# A minibinder for an archaeal PadR family transcriptional regulator

The binder covers a largely helical surface of an archaeal PadR family transcriptional regulator, where aromatic and aliphatic side chains lie among lysines and arginines.

Target: MSNSDRIGRVQEGLTPSDRISSYRGHLKMALLRCLMERDMHGLEMINRMEEITSGDWRPSPGSVYPQLQEFERKGLIRRVGTSGRPVNFTLTGKGKRTFKTLRERMNNYMVFIRWITGQ

Starting design (94 residues): DDDDDDDDDINWFLGFLQFMLIKDIIAFSDLSKDDKKKAQKLLSSFEKDSGFPFDDFDLDAFEDLAKEIEDIMSDKDRKKFKKLLKKGFKLIFQ

Predicted complex (target, then binder):
């Protein structure tokens, strides 16, 4: 088990920094994906990403909230709910269209990845 | 500002895919162990210096990074990397 775990990490060529960098690059799409499921506040999105990755990725509030502010500035999401409670975000129509376009590009990317890995 | 919203909204993700294309070719192709190691070290430096991920689709930055990686590779791996990069770019970005 321990030797197999070591060999697996070496074979994948991933360090903790490389893994963190990869998940940060996915953060934008992951946040929009959460809101495609339902309206959420920031902590719910963080918990959702941790849950889906079985604990491998829990993005920090310091990474997540600035990104949500940027999405709000661009009109992709808006706040819903009452003042003084955790504020939910919802996708706008623009946000939904943007996510669908991003999903299409990711699908094309996955065709290449499946080909290069022999899948 | 309002007139080009769709392009701006997509370009940060396309910039991310540009970088991931290079990283995944290095990780998953049959390049030599030595060249993969050198390329991964260069990618780590680039991330620190350039404020990864790309926030915009930038063909010049993509070509510059690809050239830096090509320059550290053996001739055999350089040709292989270039071929895979061209194929992946066409598939993803058309």
């Amino acid at each position: 088990m321990s030797n197999s775990d070591r060999i697996g990490r070496v074979q994948e060529g991933l360090t903790p920094s490389d893994r963190i960098s990869s998940y940060r690059g996915h953060l934008k799409m992951a946040l929009l994906r959460c809101l495609m499921e339902r309206d959420m506040h920031g902590l719910e999105m963080i918990n959702r990403m941790e849950e889906i990755t079985s604990g491998d990725w829990r993005p920090s509030p310091g990474s997540v909230y600035p990104q949500l502010q940027e999405f709000e500035r661009k009109g992709l999401i808006r706040r819903v709910g009452t003042s003084g409670r955790p504020v939910n975000f919802t996708l706008t129509g623009k946000g939904k269209r943007t996510f669908k376009t991003l999903r299409e590009r990711m699908n094309n990317y996955m065709v290449f990845i499946r080909w290069i890995t022999g899948q | 500002d309002d007139d080009d919203d769709d392009d701006d909204d997509i370009n940060w993700f396309l910039g991310f895919l540009q970088f991931m294309l290079i990283k995944d070719i290095i990780a998953f192709s049959d390049l030599s162990k030595d060249d993969k190691k050198k390329a991964q070290k260069l990618l780590s430096s680039f991330e620190k210096d350039s404020g990864f991920p790309f926030d915009d689709f930038d063909l010049d930055a993509f070509e510059d990074l690809a050239k830096e990686i090509e320059d550290i590779m053996s001739d055999k791996d350089r040709k292989k990397f270039k071929k895979l990069l061209k194929k992946g770019f066409k598939l993803i970005f058309q």

All structures and changes in binding here are computed, and none is confirmed by measurement.

Binder helix 1 makes most of the starting contacts, and helix 4 lies against the target's C-terminal end. Substitutions are always in the binder, and each mutant is compared with the current lead, initially the starting design.

## 1. F16->Q/D55->F

F16 in helix 1 rests on target G25 and H26, while loop residue D55 forms a salt bridge with target K28. I'd call the pair neutral for predicted binding. The binder shifts, Q16 meets target K28, and F55 finds no steady partner. New contacts from binder W12 to target Q67, E70 and K74 may offset the losses.

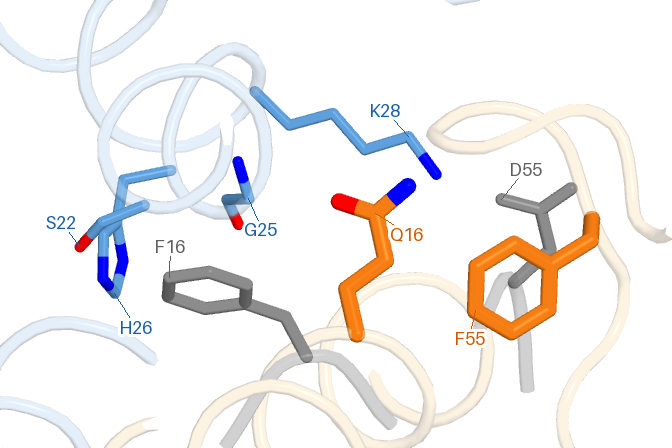
F16->Q/D55->F near target G25, H26 and K28, with old side chains gray, new ones orange and target residues blue. These views use one predicted model apiece and draw its polar contacts as dashes; the discussion ignores those that don't recur across predictions.

## 2. F13->I/F93->T

F13 in helix 1 packs against target M29, L102 and M106; F93 in helix 4 only grazes target R105. For this mutant, predicted affinity declines sharply. No reliable pose emerges. Losing the ring from that hydrophobic patch is the likelier cause, though the substitutions are not separated.

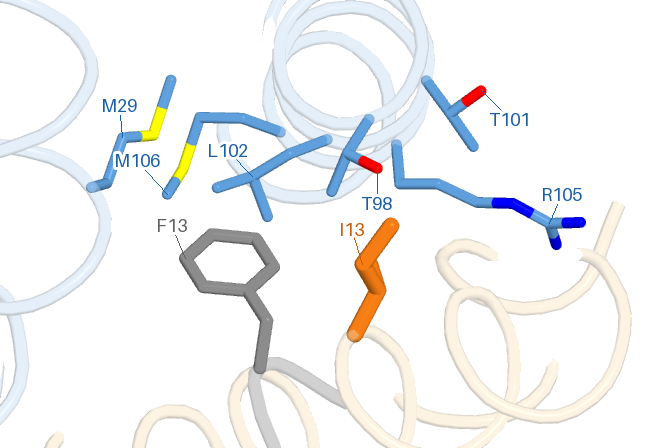
F13->I near target M29, L102 and M106.

## 3. I92->M

I92 in helix 4 touches target Y109, and its backbone hydrogen-bonds to target R105. When methionine is introduced into the current lead, predicted binding is greatly weakened. The complex has no dependable arrangement to inspect, but a flexible, unbranched chain may support this helix end less well.

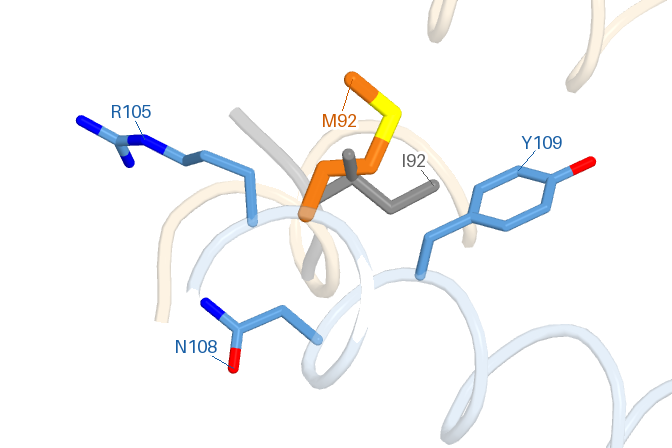
I92->M near target R105, N108 and Y109.

## 4. F13->T/L17->I

F13 covers its hydrophobic patch, and L17, one turn along, lies on target R105 and Y109. When the pair is modeled, the complex is destabilized. T13 keeps only target L102, and I17 only target R105. Both β-branched replacements seem to leave the surface less well filled.

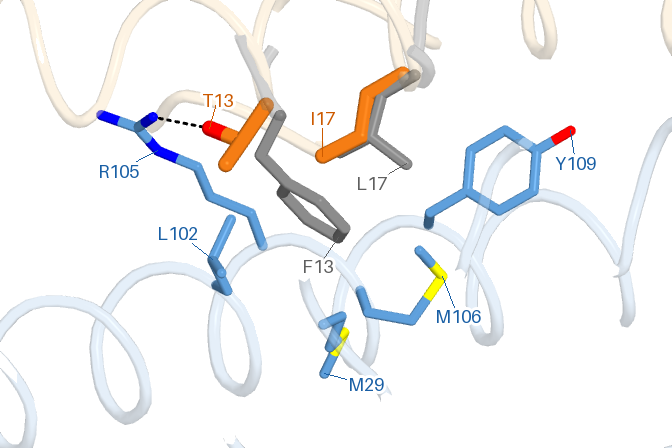
F13->T/L17->I near target M29, L102, R105, M106 and Y109.

## 5. L17->F/F52->M

L17 sits against target R105 and Y109, while loop residue F52 brushes target R24. I'd call this mutant a loser for predicted binding. M52 stays marginal. F17 adds target M106, but the pose moves and binder F13 loses target M29 and M106, suggesting that the rings compete for space.

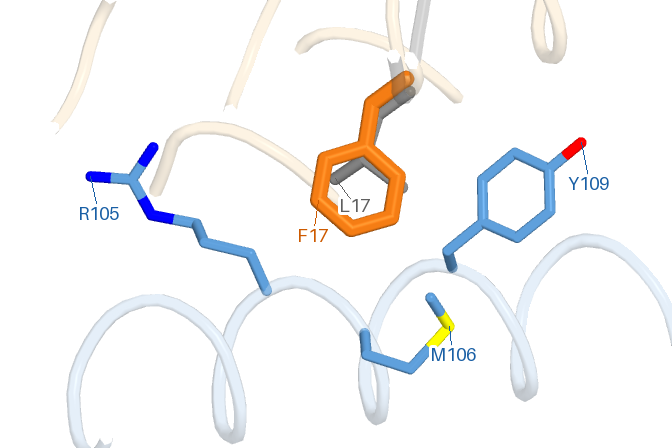
L17->F near target R105, M106 and Y109.

## 6. F13->S

Here F13, the partner of target M29, L102 and M106, changes alone. For the serine mutant, computed affinity declines. The binder shifts and S13 reaches only target L102. A small polar group probably cannot cover a patch suited to phenylalanine.

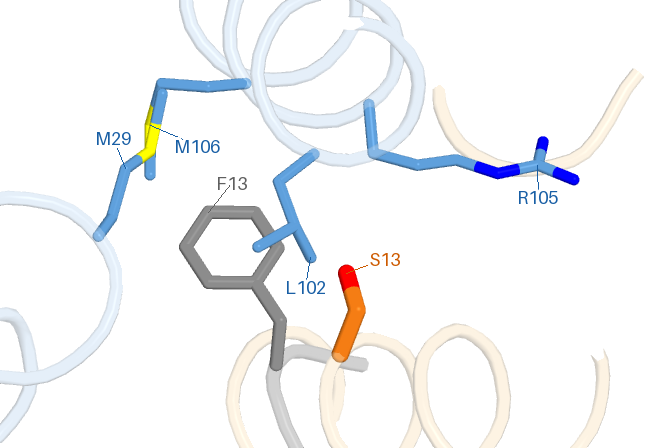
F13->S near target M29, L102 and M106.

## 7. F16->L

F16 lies over target G25 and H26. With leucine introduced into the current lead, predicted binding is essentially unchanged. L16 keeps only target G25. Together with the earlier glutamine, this suggests that the ring is dispensable.

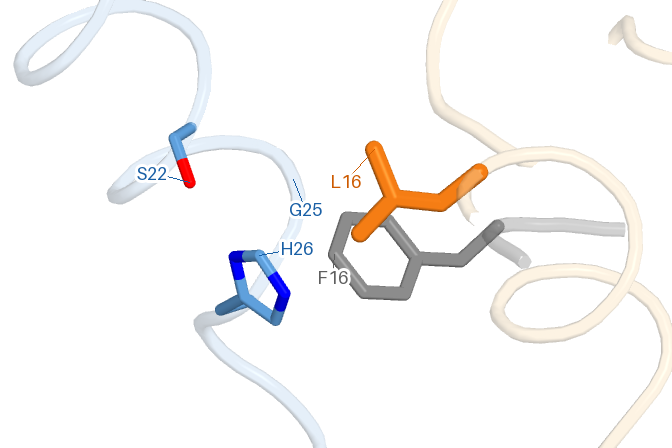
F16->L near target S22, G25 and H26.

## 8. L17->W/D55->W

L17 contacts target R105 and Y109, and D55 pairs with target K28. When both tryptophans are modeled, the complex is strongly destabilized. No credible pose remains. Crowding at 17 is plausible, since the first mutant tolerates an aromatic at 55, but neither tryptophan is tested alone.

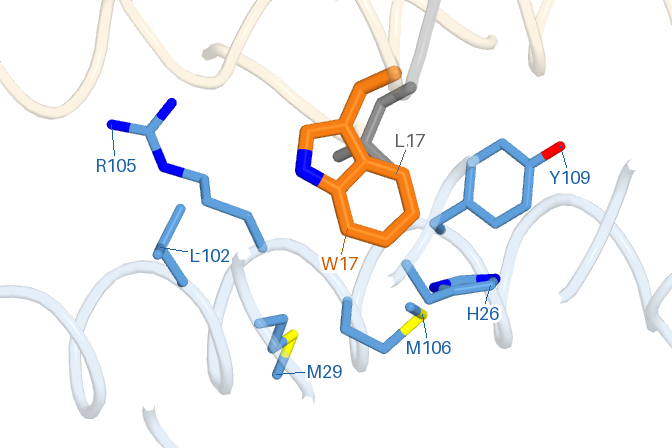
L17->W near target M29, R105, M106 and Y109.

## 9. L91->F

L91 in helix 4 leans on target F112. I'd call phenylalanine neutral for predicted binding. It adds target N108 and V111, while binder L84 loses target I116 and binder I92 loses its backbone bond to target R105. The gains and losses may cancel.

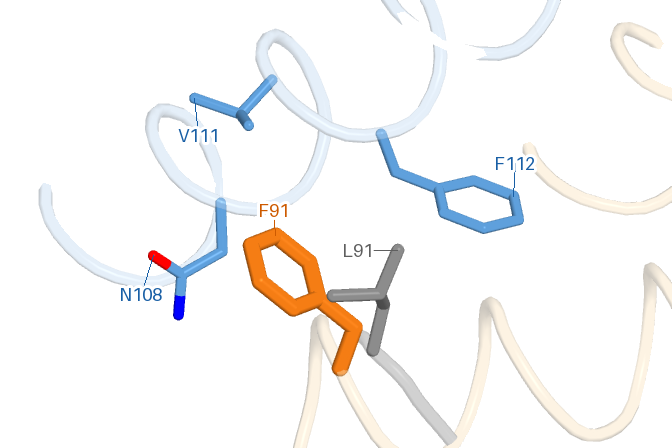
L91->F near target N108, V111 and F112.

## 10. D24->N/K87->D

D24 in helix 1 hydrogen-bonds to target Y109 and touches I113; K87 in helix 4 lies along target W115. For this mutant, predicted affinity falls. The pose shifts, with N24 keeping both partners and D87 holding none. Short, acidic aspartate probably replaces lysine poorly against an aromatic ring, although the lost charge at 24 could also matter.

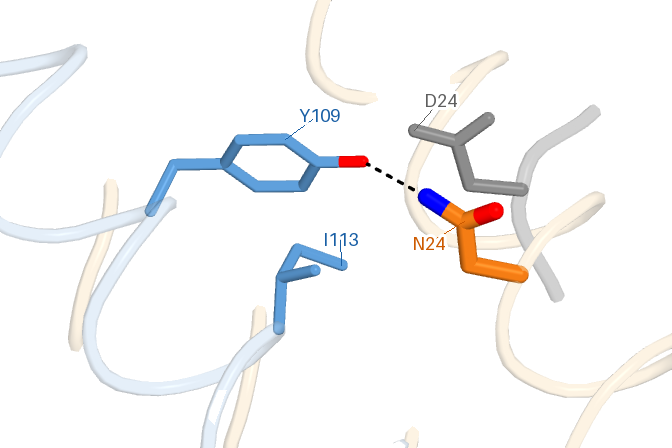
D24->N near target Y109 and I113.

## 11. L17->F

L17, which rests on target R105 and Y109, now changes alone. When phenylalanine enters the current lead, predicted binding is weakened. F17 trades target Y109 for L102 and M106 as the pose moves, and binder F13 again loses target M29 and M106. The first mutant tolerates those F13 losses, so crowding is probably only part of the explanation.

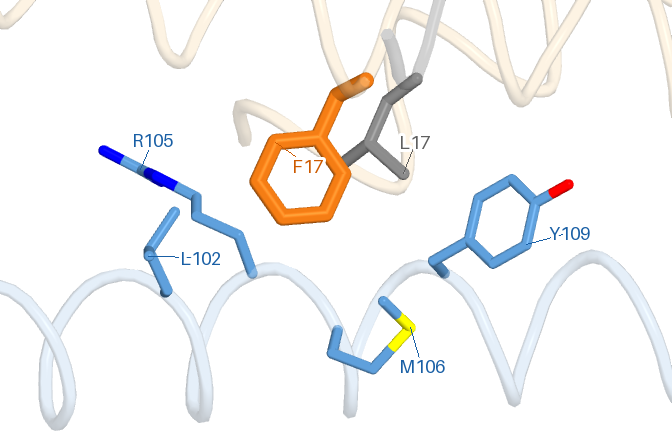
L17->F near target L102, R105, M106 and Y109.

## 12. D9->E

D9 in helix 1 touches target L76 and forms a salt bridge with target K94. When glutamate is modeled, the complex is stabilized, and this mutant becomes the current lead. In a shifted pose, E9 bridges to target K28 and K74 instead and packs against target F71, K74 and L76. The extra methylene probably provides the reach, outweighing the nearby like charge of target E70. Binder W12 moves onto target R24 and G25.

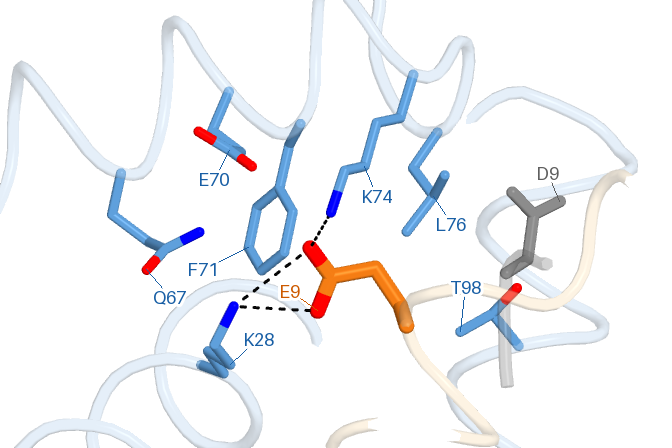
D9->E near target K28, E70, F71, K74 and L76.

## 13. F13->K/F19->L

F13 now contacts target G25, L102 and M106, while F19, also in helix 1, has no steady partner. I'd call the pair a heavy loser for predicted binding. No convincing pose is found. A charge in the hydrophobic patch would be costly, though L19 could also disturb the binder's fold.

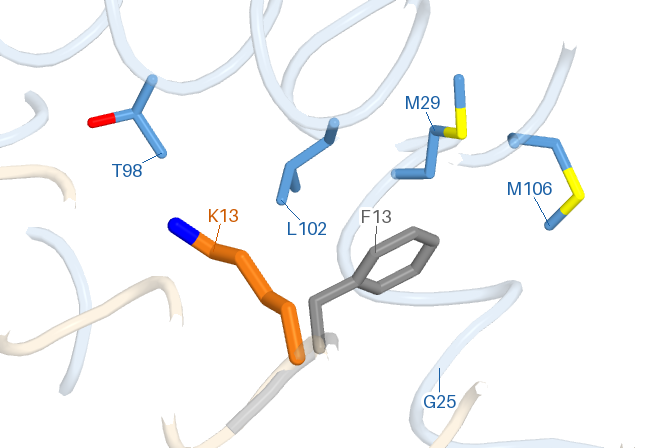
F13->K, overlaid on the current lead's pose, near target G25, M29, L102 and M106.

## 14. A27->K/F54->N

Neither A27 in helix 1 nor loop residue F54 has a lasting target contact. For this mutant, predicted affinity improves, making it the current lead. K27 still has no steady partner, and N54 only skims target R24. Binder P53 gains target Y23, and binder E9 is no longer close to target E70. The benefit may be indirect and cannot be assigned to either substitution.

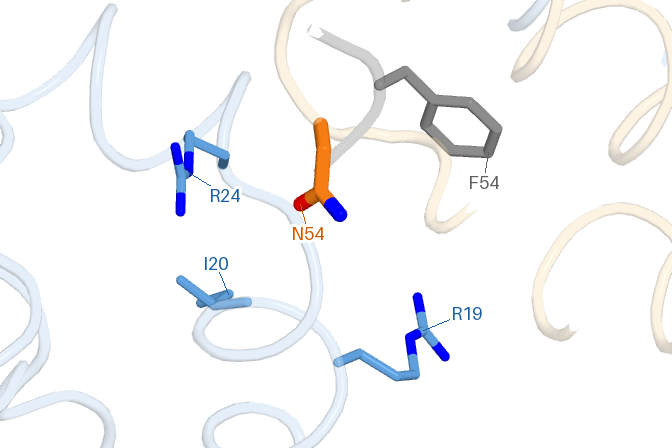
F54->N near target R19, I20 and R24.

## 15. I10->V/W12->N

In helix 1, I10 touches target T101, and W12 spans target R24, G25 and K28. When both substitutions enter the current lead, predicted binding is essentially unchanged. V10 keeps its partner, while N12 only grazes target K28 and K74. The contacts do not explain why losing tryptophan costs so little.

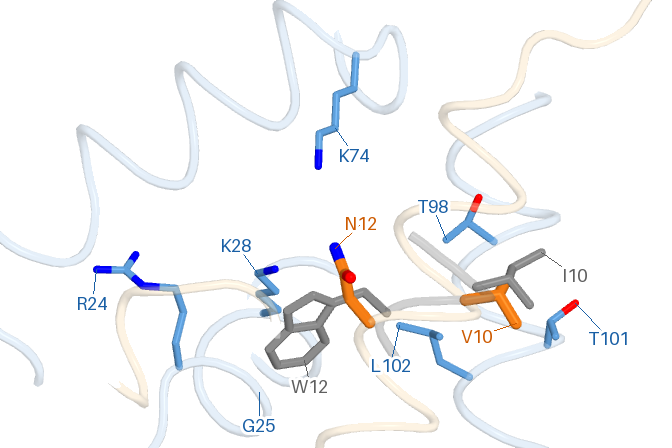
I10->V/W12->N near target R24, G25, K28, K74 and T101.

## 16. E47->P/L91->Y

E47 in helix 2 brushes target Y23; L91 touches target F112 and makes a backbone hydrogen bond to target N108. When the pair is modeled, complex stability is about the same. Y91 packs against target N108, V111 and F112, while P47 has no steady contact and binder P53 leaves target Y23. As with phenylalanine, a ring at 91 seems to fit without clear benefit.

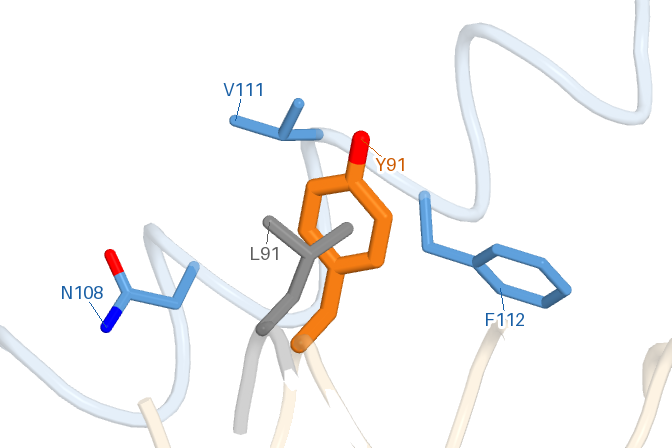
L91->Y near target N108, V111 and F112.

## 17. K23->M/F93->N

Binder K23 in helix 1 hydrogen-bonds to target Y23, and F93 lightly touches target R105. I'd call this mutant neutral for predicted binding. M23 gives up the bond, and both new residues only skim those partners. An exposed hydrogen bond may be worth little when water can replace it.

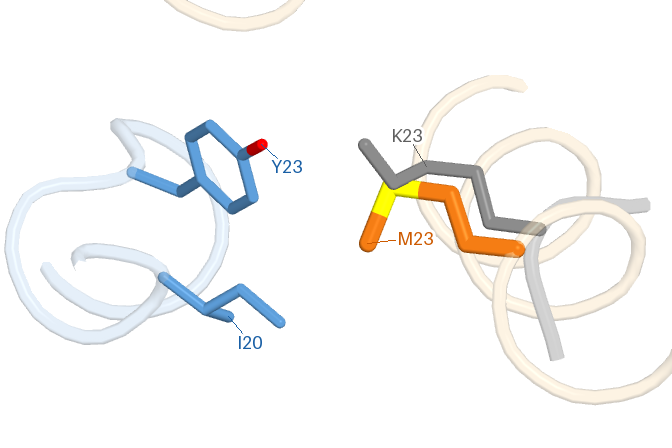
K23->M near target I20 and Y23.

## What the target wants from a binder

The best design carries D9->E/A27->K/F54->N. Its predicted binding is far better than the starting design's, and its interface is modeled with confidence.

Final design: DDDDDDDDEINWFLGFLQFMLIKDIIKFSDLSKDDKKKAQKLLSSFEKDSGFPNDDFDLDAFEDLAKEIEDIMSDKDRKKFKKLLKKGFKLIFQ

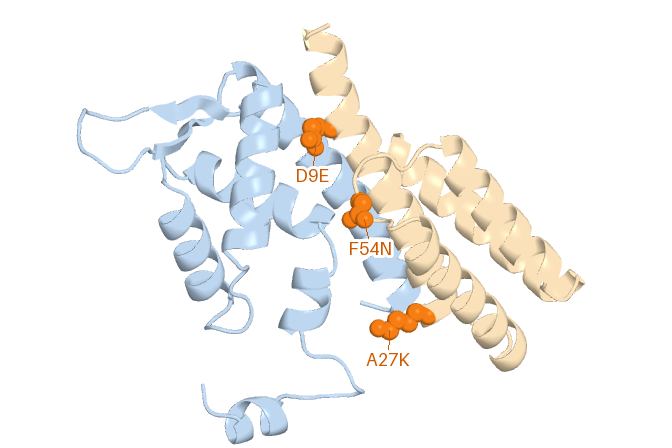
The final complex, with the target pale blue, the binder pale orange and side chains that differ from the start as orange spheres.

The predictions favor a helix laid across the target's hydrophobic surface, with phenylalanine at binder position 13 against target M29, L102 and M106, and leucine at 17 against target R105, M106 and Y109. Glutamate is preferred over aspartate at 9, where it reaches target K28 and K74. In helix 4, isoleucine is preferred over methionine at 92, beside target Y109.

Binder D24 near target Y109 and K87 along target W115 are worth keeping, as are K27 and N54, although each pair is only tested together. Binder L21, I25, F28 and L84 cover the target's hydrophobic stretch from Y109 to T117 but are never varied. Positions 10, 12, 16, 23 and 91 appear more forgiving.

The predictions argue against smaller or charged side chains at 13 and aromatic bulk at 17. Nor do they reward added contact for its own sake: larger rings at 17 and 91 touch more of the target without improving predicted binding.